A nanobody against bacterial acyl carrier protein

Target, a bacterial acyl carrier protein: MKNIEKRIKKIITDILDIKEENISNNASFIDDLGADSLDTVELIMALEEEFDIEISDEAAEKMNTIQQSIDYIKKYCKT

Starting nanobody (VHH): EVQLVESGGRLVRTGGSLRLSCAASGSISSIYAMGWFRQAPGKEREVVALIAMRGGRTWHADFVKGRFTISRDNAKNTVYLQMNSLKPEDTAVYYCAAGARGSSTHYWGQGTQVTVSS

Backbone model:
């Protein structure tokens, strides 16, 4: 897996329609980046497709920031 | 480019059932999700249901939960919306939509009219 962080940020910026330069890895999708519940569903779906993984509902509930997404994906994607 | 073609919309009676289909073609390898939206006259377009192209993850709006079910046929790049217990309030043009990696906008079909009579 190459450039996991960059790939995750691209997905997030596309779905939320925001610029990458406005993103802290610790920013909350909902509280800081303006995501609603539908945006978070689409984000999970896009991450599953991009990285060829399945993200359980329990795991999705814990993925509230970019950094948490990076950590999860690094754990479950082979490098 | 992705092309989406809806079919199956028609007139049905209250309490009836209907199945909509959406076939995707073109550059479909980048699609991460497909779904259905609807727009009634004088109202904003609203999301009805989404399905992930990987795995079985689905999402349904509360106003259709228990009545509508989204599904797909992986072999045919086709998604379906099974609509049961139809109400006059479900009358709308139903649009197929797709979200694709690398794009901030969704692809849209031309729509299929569903009319539910008393």
């Amino acid at each position: 897996m190459k450039n996991i962080e960059k790939r995750i940020k691209k997905i997030i910026t596309d779905i939320l329609d925001i610029k990458e330069e406005n993103i802290s890895n610790n920013a909350s999708f909902i509280d800081d980046l303006g995501a609603d519940s539908l945006d978070t569903v689409e984000l999970i779906m896009a991450l599953e497709e991009e990285f060829d993984i399945e993200i359980s509902d329990e795991a999705a509930e814990k993925m509230n920031t970019i950094q948490q997404s990076i950590d999860y994906i690094k754990k479950y994607c082979k490098t | 480019e992705v092309q989406l073609v809806e079919s199956g919309g028609r007139l049905v009676r209250t309490g009836g059932s209907l199945r909509l289909s959406c076939a995707a073609s073109g550059s479909i390898s980048s699609i991460y999700a497909m779904g259905w939206f609807r727009q009634a006259p004088g109202k904003e377009r609203e999301v009805v249901a989404l399905i992930a192209m990987r795995g079985g993850r689905t999402w349904h709006a509360d106003f259709v939960k228990g009545r509508f079910t989204i599904s797909r046929d992986n072999a045919k790049n086709t998604v379906y919306l099974q609509m049961n217990s139809l109400k006059p309030e479900d009358t709308a043009v139903y649009y197929c939509a797709a979200g694709a990696r690398g794009s901030s906008t969704h692809y849209w079909g031309q729509g299929t009219q569903v009319t539910v009579s008393s």

The site was a largely helical surface on which the target's hydrophobic Leu38, Val41, Ile44, Met45 and Ala46 lay among acidic side chains. In the starting design, the binder's CDR1 residue Tyr32, framework residue Val47, and CDR2 residues Leu50, Ala52 and Trp59 covered much of this patch. Its Arg54, Arg57, Arg101 and His106 met the surrounding carboxylates. Residues are numbered sequentially along each chain, not by an antibody convention.

All structures and outcomes below were computed, and however plausible, they remain unverified by experiment.

1. The CDR2 substitution p.Arg57Asn gave a poorer predicted binder than the starting design. Arginine had lain against the target's Ile44 and Met45, formed salt bridges with Glu48 and Asp57, and hydrogen-bonded to the backbone of Ile55. The mutant could not be placed reliably, but a short, neutral amide presumably lacked the reach and charge for this role.

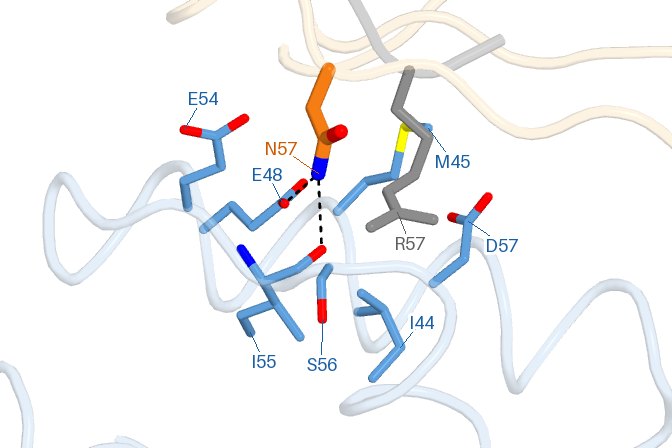
The binder's p.Arg57Asn, with the old side chain in gray, the new one in orange, and target residues including Ile44, Met45, Glu48, Ile55 and Asp57 in blue. Only one of the repeated predictions is pictured each time, with dashes for its possible hydrogen bonds; the text follows the consensus of the predictions, so the two can differ.

2. With p.His106Tyr, in CDR3, predicted affinity increased, and this mutant became the best design so far. Histidine and tyrosine each hydrogen-bonded to the target's Glu42, so the contacts alone did not explain the gain. The longer phenolic side chain may have presented its donor to the carboxylate at a better distance or angle.

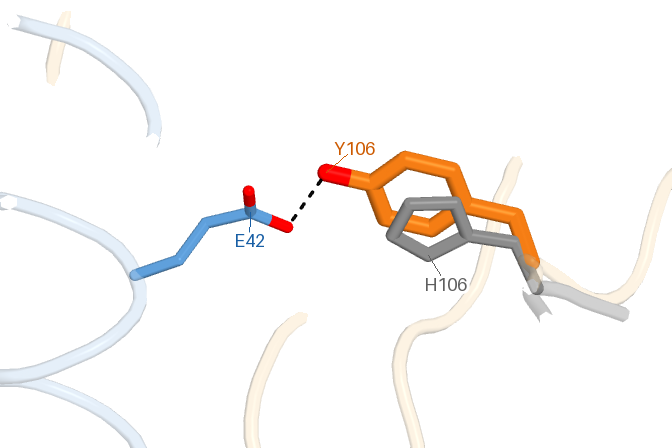
The binder's p.His106Tyr beside the target's Glu42.

3. When p.Arg57Asn was made in the design carrying Tyr106, the predicted effect was negative. Asparagine only grazed the target's Met45, Glu48 and Ile55, retaining neither arginine's salt bridges nor its backbone hydrogen bond. The binder's Leu50 also lost contact with the target's Glu42, suggesting that the shorter side chain loosened the neighboring fit.

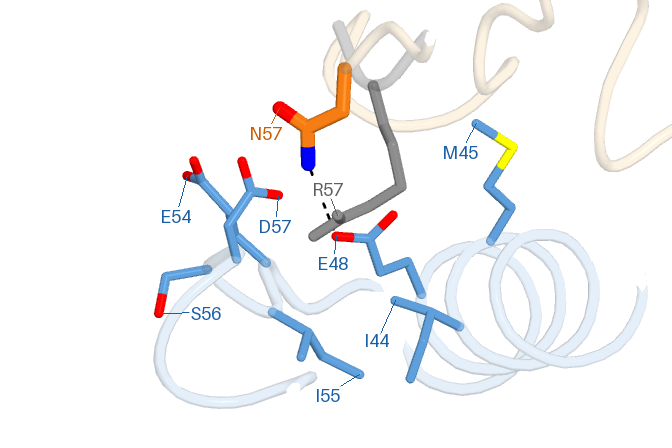
The p.Arg57Asn substitution with the target's Ile44, Met45, Glu48 and the stretch from Glu54 to Asp57.

4. The CDR2 mutant p.Arg54Pro scored below the best design so far. Proline still touched the target's Glu49 but gave up arginine's packing and salt bridge with the target loop residue Asp52. Elsewhere, the binder's Arg57 gained packing against the target's Glu48, while its Leu50, Trp59 and Arg101 ceased to rest on the target's Glu42, Leu38 and Glu50, respectively. Both the lost charge and a constrained backbone may have contributed.

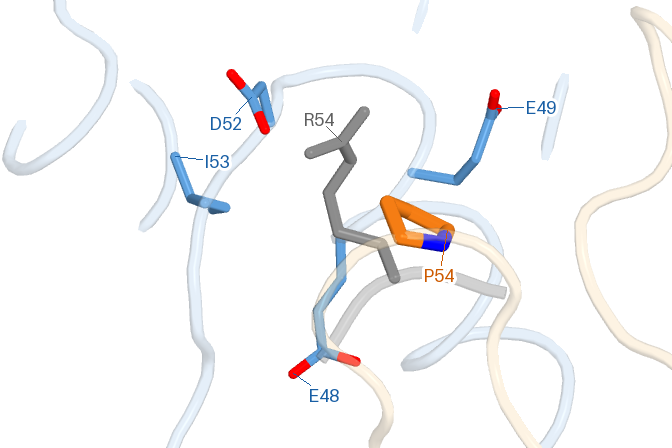
The binder's p.Arg54Pro near the target's Glu48, Glu49, Asp52 and Ile53.

5. Predicted affinity was essentially unchanged by p.Ser104Pro in CDR3, and serine was retained. It had rested against the target's Asp17, whereas proline found no lasting partner. The serine contact was apparently worth little.

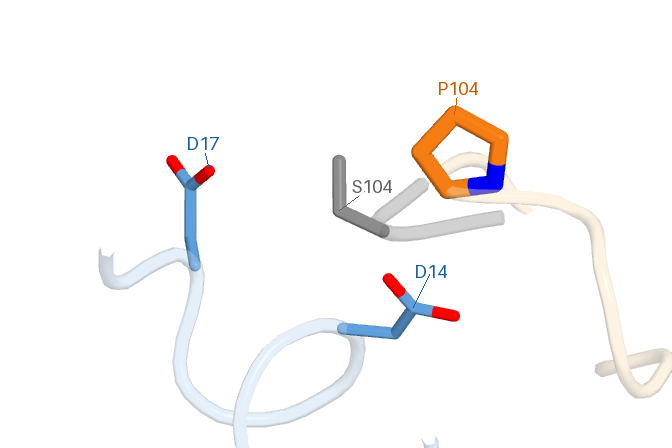
The binder's p.Ser104Pro with the target's Asp14 and Asp17.

6. With p.Arg57Ile, the modelled interface deteriorated. Isoleucine preserved the hydrophobic contact with the target's Ile44 and Met45, but could not pair with Glu48 and Asp57 or donate a hydrogen bond to the Ile55 backbone. This separated the roles of the arginine: its aliphatic stem could be imitated, yet the charged tip seemed to be needed as well.

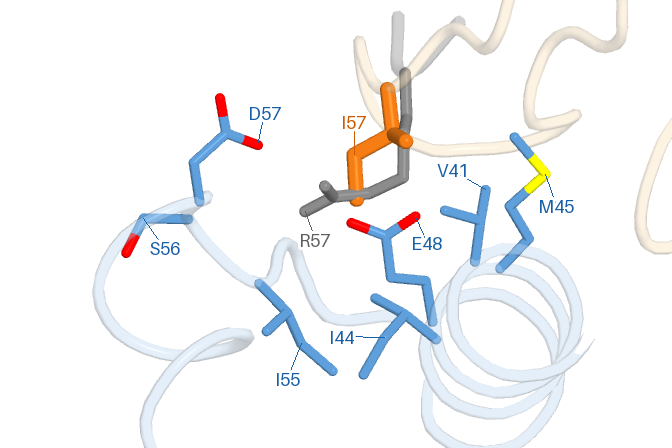
The binder's p.Arg57Ile among target residues including Val41, Ile44, Met45, Glu48, Ile55 and Asp57.

7. The mutant p.Ser104Thr scored about level with the best design so far and was not kept. Threonine leaned on the target's Asp14 where serine had met Asp17. Exchanging one acidic neighbor for another brought no evident advantage.

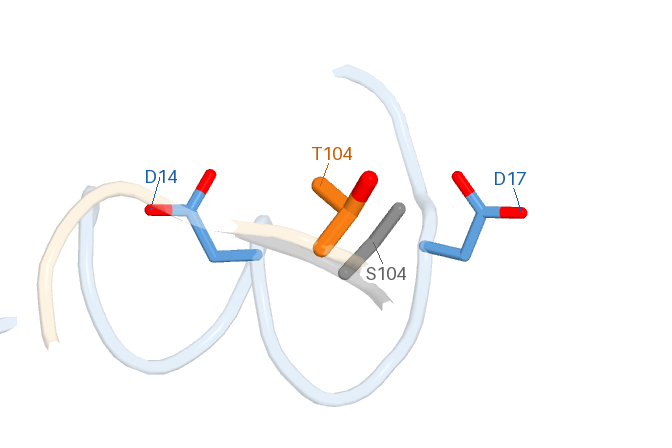
The binder's p.Ser104Thr alongside the target's Asp14 and Asp17.

8. In CDR2, p.Ala52Asp produced a far poorer predicted binder. The alanine methyl group had sat against the target's Met45, and no dependable arrangement emerged for the mutant. Aspartate probably brought extra bulk and a poorly solvated charge onto this nonpolar surface, with possible repulsion from the target's nearby Glu48.

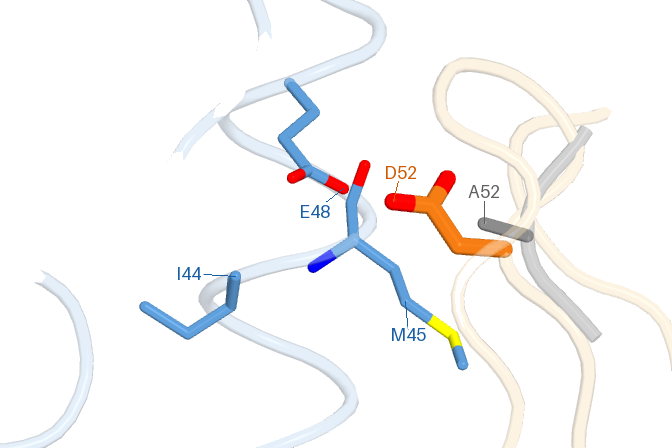
The p.Ala52Asp mutant laid onto the earlier design's pose, with the target's Ile44, Met45 and Glu48.

9. The predicted effect of p.Arg54Lys was neutral, and arginine stayed. Lysine maintained the salt bridge with the target's Asp52 while lying against Glu48 instead of Glu49. Taken with the proline result, this suggested that a positive charge on a long side chain mattered more than the precise shape of the charged group.

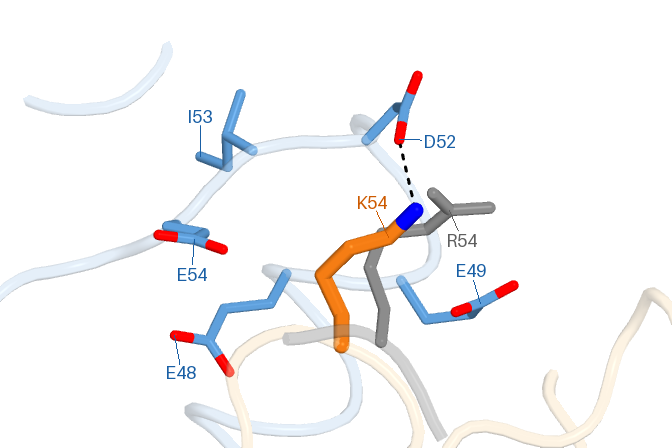
The binder's p.Arg54Lys with target residues including Glu48, Glu49 and Asp52.

10. Predicted affinity decreased with p.Tyr106Arg. Tyrosine had hydrogen-bonded to the target's Glu42, and although arginine could in principle pair with that carboxylate, its placement was too uncertain to show this. An opposite charge was apparently no replacement for the fit of the aromatic side chain.

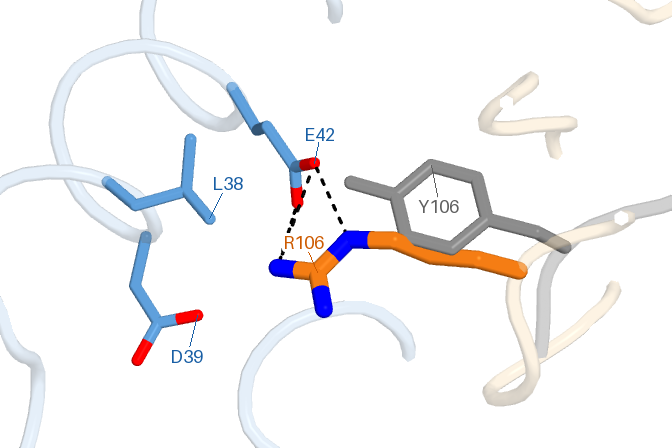
The binder's p.Tyr106Arg near the target's Leu38, Asp39 and Glu42.

11. The mutant p.Arg54Leu scored far below the best design so far. Arginine had contacted the target's Glu49 and formed a salt bridge with Asp52, while the leucine mutant had no well-defined binding mode. A nonpolar group among these acids was plausibly a poor match, consistent with the tolerance of lysine. The contacts did not reveal why leucine cost more than proline.

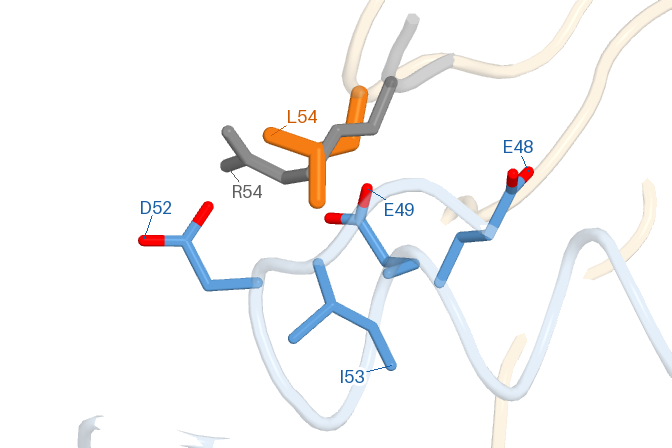
The binder's p.Arg54Leu beside the target's Glu48, Glu49, Asp52 and Ile53.

12. After p.Ser103Asn in CDR3, the modelled interface was about as good as before, and the substitution was not carried forward. Serine and asparagine alike merely brushed the target's Asp14. The position was probably too peripheral for an exchange of small polar groups to matter.

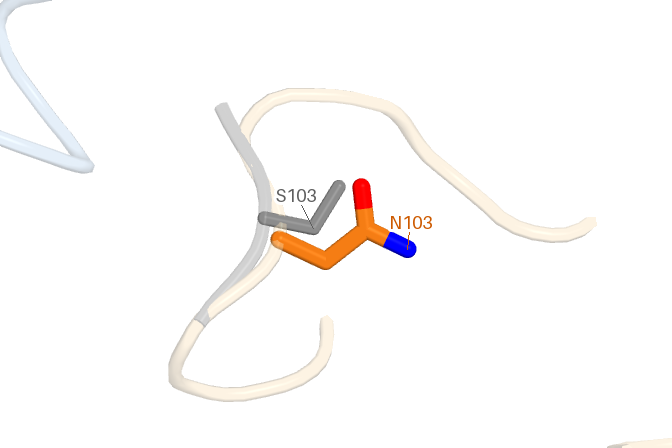
The binder's p.Ser103Asn, with no target residue close enough to be drawn.

13. For p.Tyr106Asn, the predicted effect was strongly negative. The mutant's position on the target was unresolved, leaving no evidence that the hydrogen bond to the target's Glu42 survived. Asparagine can donate such a bond but may have been too short. Since the long, flexible arginine had also fallen below tyrosine, a donor held on a rigid ring seemed the best match.

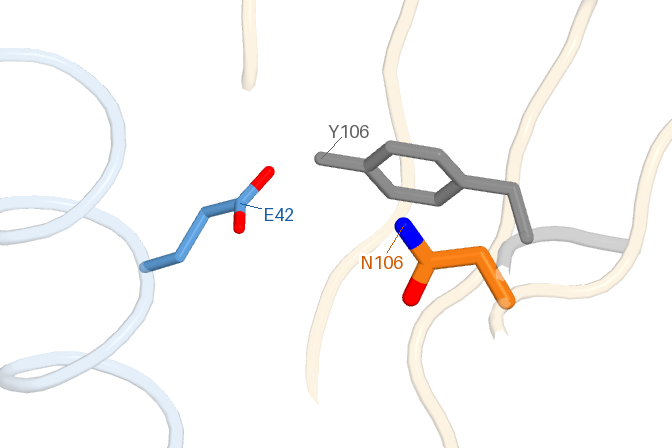
The binder's p.Tyr106Asn and the target's Glu42.

14. The CDR1 mutant p.Ala33Pro was a poorer predicted binder. Alanine had made only glancing contact with the target's Met45, and the mutant could not be positioned with confidence, so direct contacts explained little. Proline removes a backbone hydrogen-bond donor and restricts the chain, which might have disturbed the binder's adjacent Tyr32.

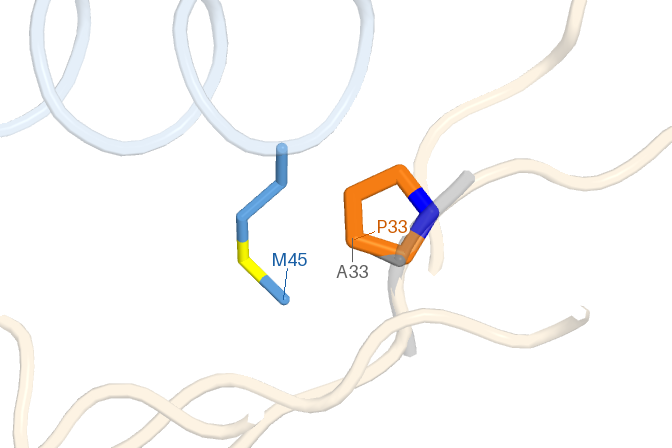
The binder's p.Ala33Pro next to the target's Met45.

15. With p.Ser30Gly, also in CDR1, the modelled interface improved, and glycine joined Tyr106 in the best design so far. Serine had made no persistent contact, while glycine just reached the target's Glu49. So faint a contact hardly accounted for the gain. The greater backbone freedom of glycine may have let the loop settle more comfortably against the helix.

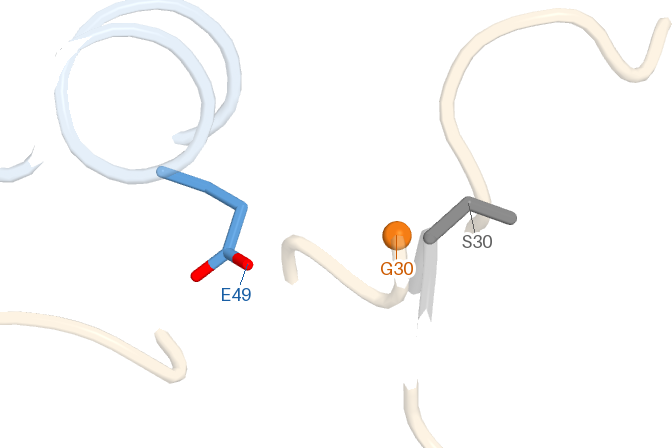
The binder's p.Ser30Gly near the target's Glu49.

16. Predicted affinity decreased sharply with p.Tyr32Arg. In the best design so far, this CDR1 tyrosine nestled against the target's Ile15, Glu42, Met45, Ala46 and Glu49, and also hydrogen-bonded to Glu42. No trustworthy complex was obtained with arginine. Despite the acids nearby, the spot seemed to call for a flat ring that could cover its nonpolar floor.

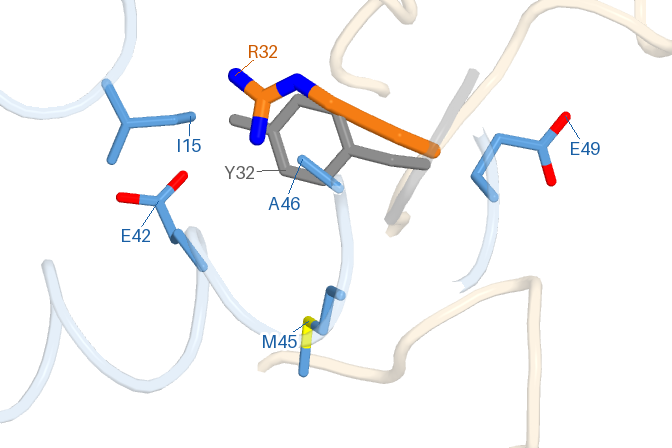
The p.Tyr32Arg mutant superimposed on the earlier design's pose, with the target's Ile15, Glu42, Met45, Ala46 and Glu49.

17. The substitution p.Tyr32Leu gave a much poorer predicted binder. Its binding geometry was uncertain, but leucine has neither the broad face that tyrosine had laid against the target's Ile15, Met45 and Ala46 nor a hydroxyl for Glu42. Hydrophobicity alone appeared insufficient, although neither mutant at this position separated the value of the ring from that of the hydrogen bond.

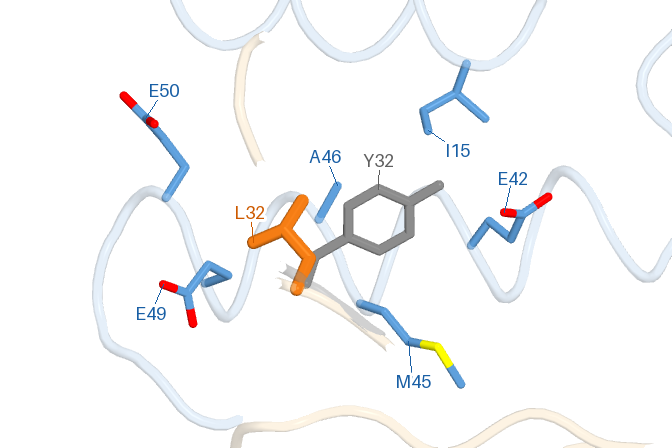
The p.Tyr32Leu mutant laid onto the earlier design's pose, with the target's Ile15, Glu42, Met45, Ala46, Glu49 and Glu50.

18. In CDR3, p.Arg101Leu scored above the best design so far and was carried forward. Arginine had lain against the target's Glu50 and formed a salt bridge with it. Leucine surrendered the charge pair but still touched Glu50, and also fitted against the target's Ile11, Ala46 and Glu49. Burying this nonpolar surface probably outweighed the salt bridge, since ion pairs exposed to water often contribute little.

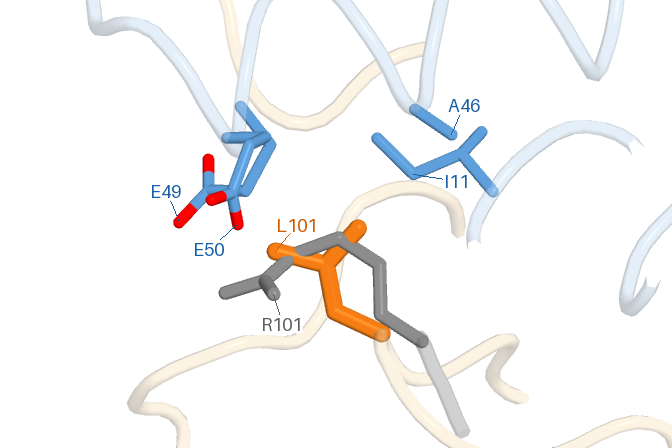
The binder's p.Arg101Leu among the target's Ile11, Ala46, Glu49 and Glu50.

19. Made in the design carrying Gly30, Leu101 and Tyr106, p.Ser104Thr left predicted affinity much the same and was not adopted. Serine by now rested on the target's Asp14, and threonine did likewise. The binder's Arg54 lost its packing against the target's Glu49, with no apparent net cost.

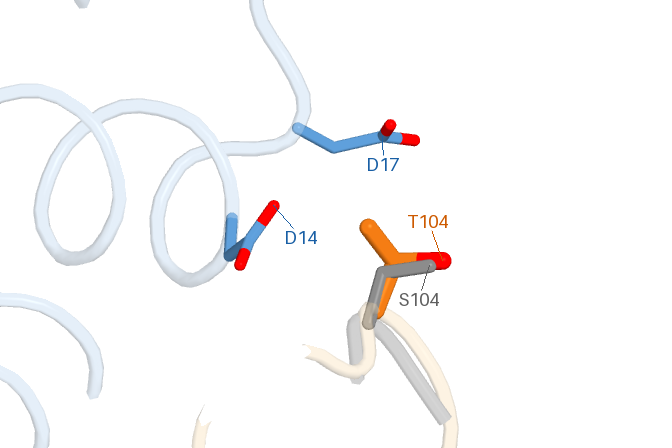
The p.Ser104Thr substitution with the target's Asp14 and Asp17.

The best design overall was p.Ser30Gly+p.Arg101Leu+p.His106Tyr. It was a far better predicted binder than the starting nanobody, although its interface was modelled with only moderate confidence.

Final sequence: EVQLVESGGRLVRTGGSLRLSCAASGSISGIYAMGWFRQAPGKEREVVALIAMRGGRTWHADFVKGRFTISRDNAKNTVYLQMNSLKPEDTAVYYCAAGALGSSTYYWGQGTQVTVSS

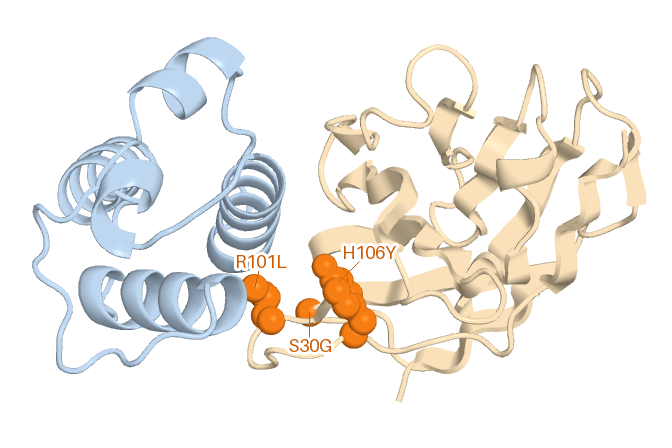
The whole final complex, with the target in pale blue, the binder in pale orange and the side chains that differ from the start as orange spheres.

Against this target, the predictions favored a binder that covered the hydrophobic helical surface closely. On the binder, this meant tyrosine at position 32, the small alanine at 52 against the target's Met45, and leucine at 101 reaching the target's Ile11 and Ala46. The binder's Val47, Leu50 and Trp59 completed the cover around the target's Leu38, though they were never varied. Glycine was preferred to serine at binder position 30, while 103 and 104 were indifferent to the substitutions tried.

Positive charge was favored at particular places: arginine at binder position 57, bridging the target's Glu48 and Asp57, and arginine or lysine at 54, facing the target's Asp52. At binder position 106, tyrosine was the preferred partner for the target's Glu42. The changes to avoid in the binder were an acid at 52, loss of charge at 54 or 57, proline at 33, and nonaromatic replacements at 32 or 106. Acidic as the target was, arginine was not the best predicted choice at binder positions 32, 101 or 106, where shape and packing appeared to count for more than charge.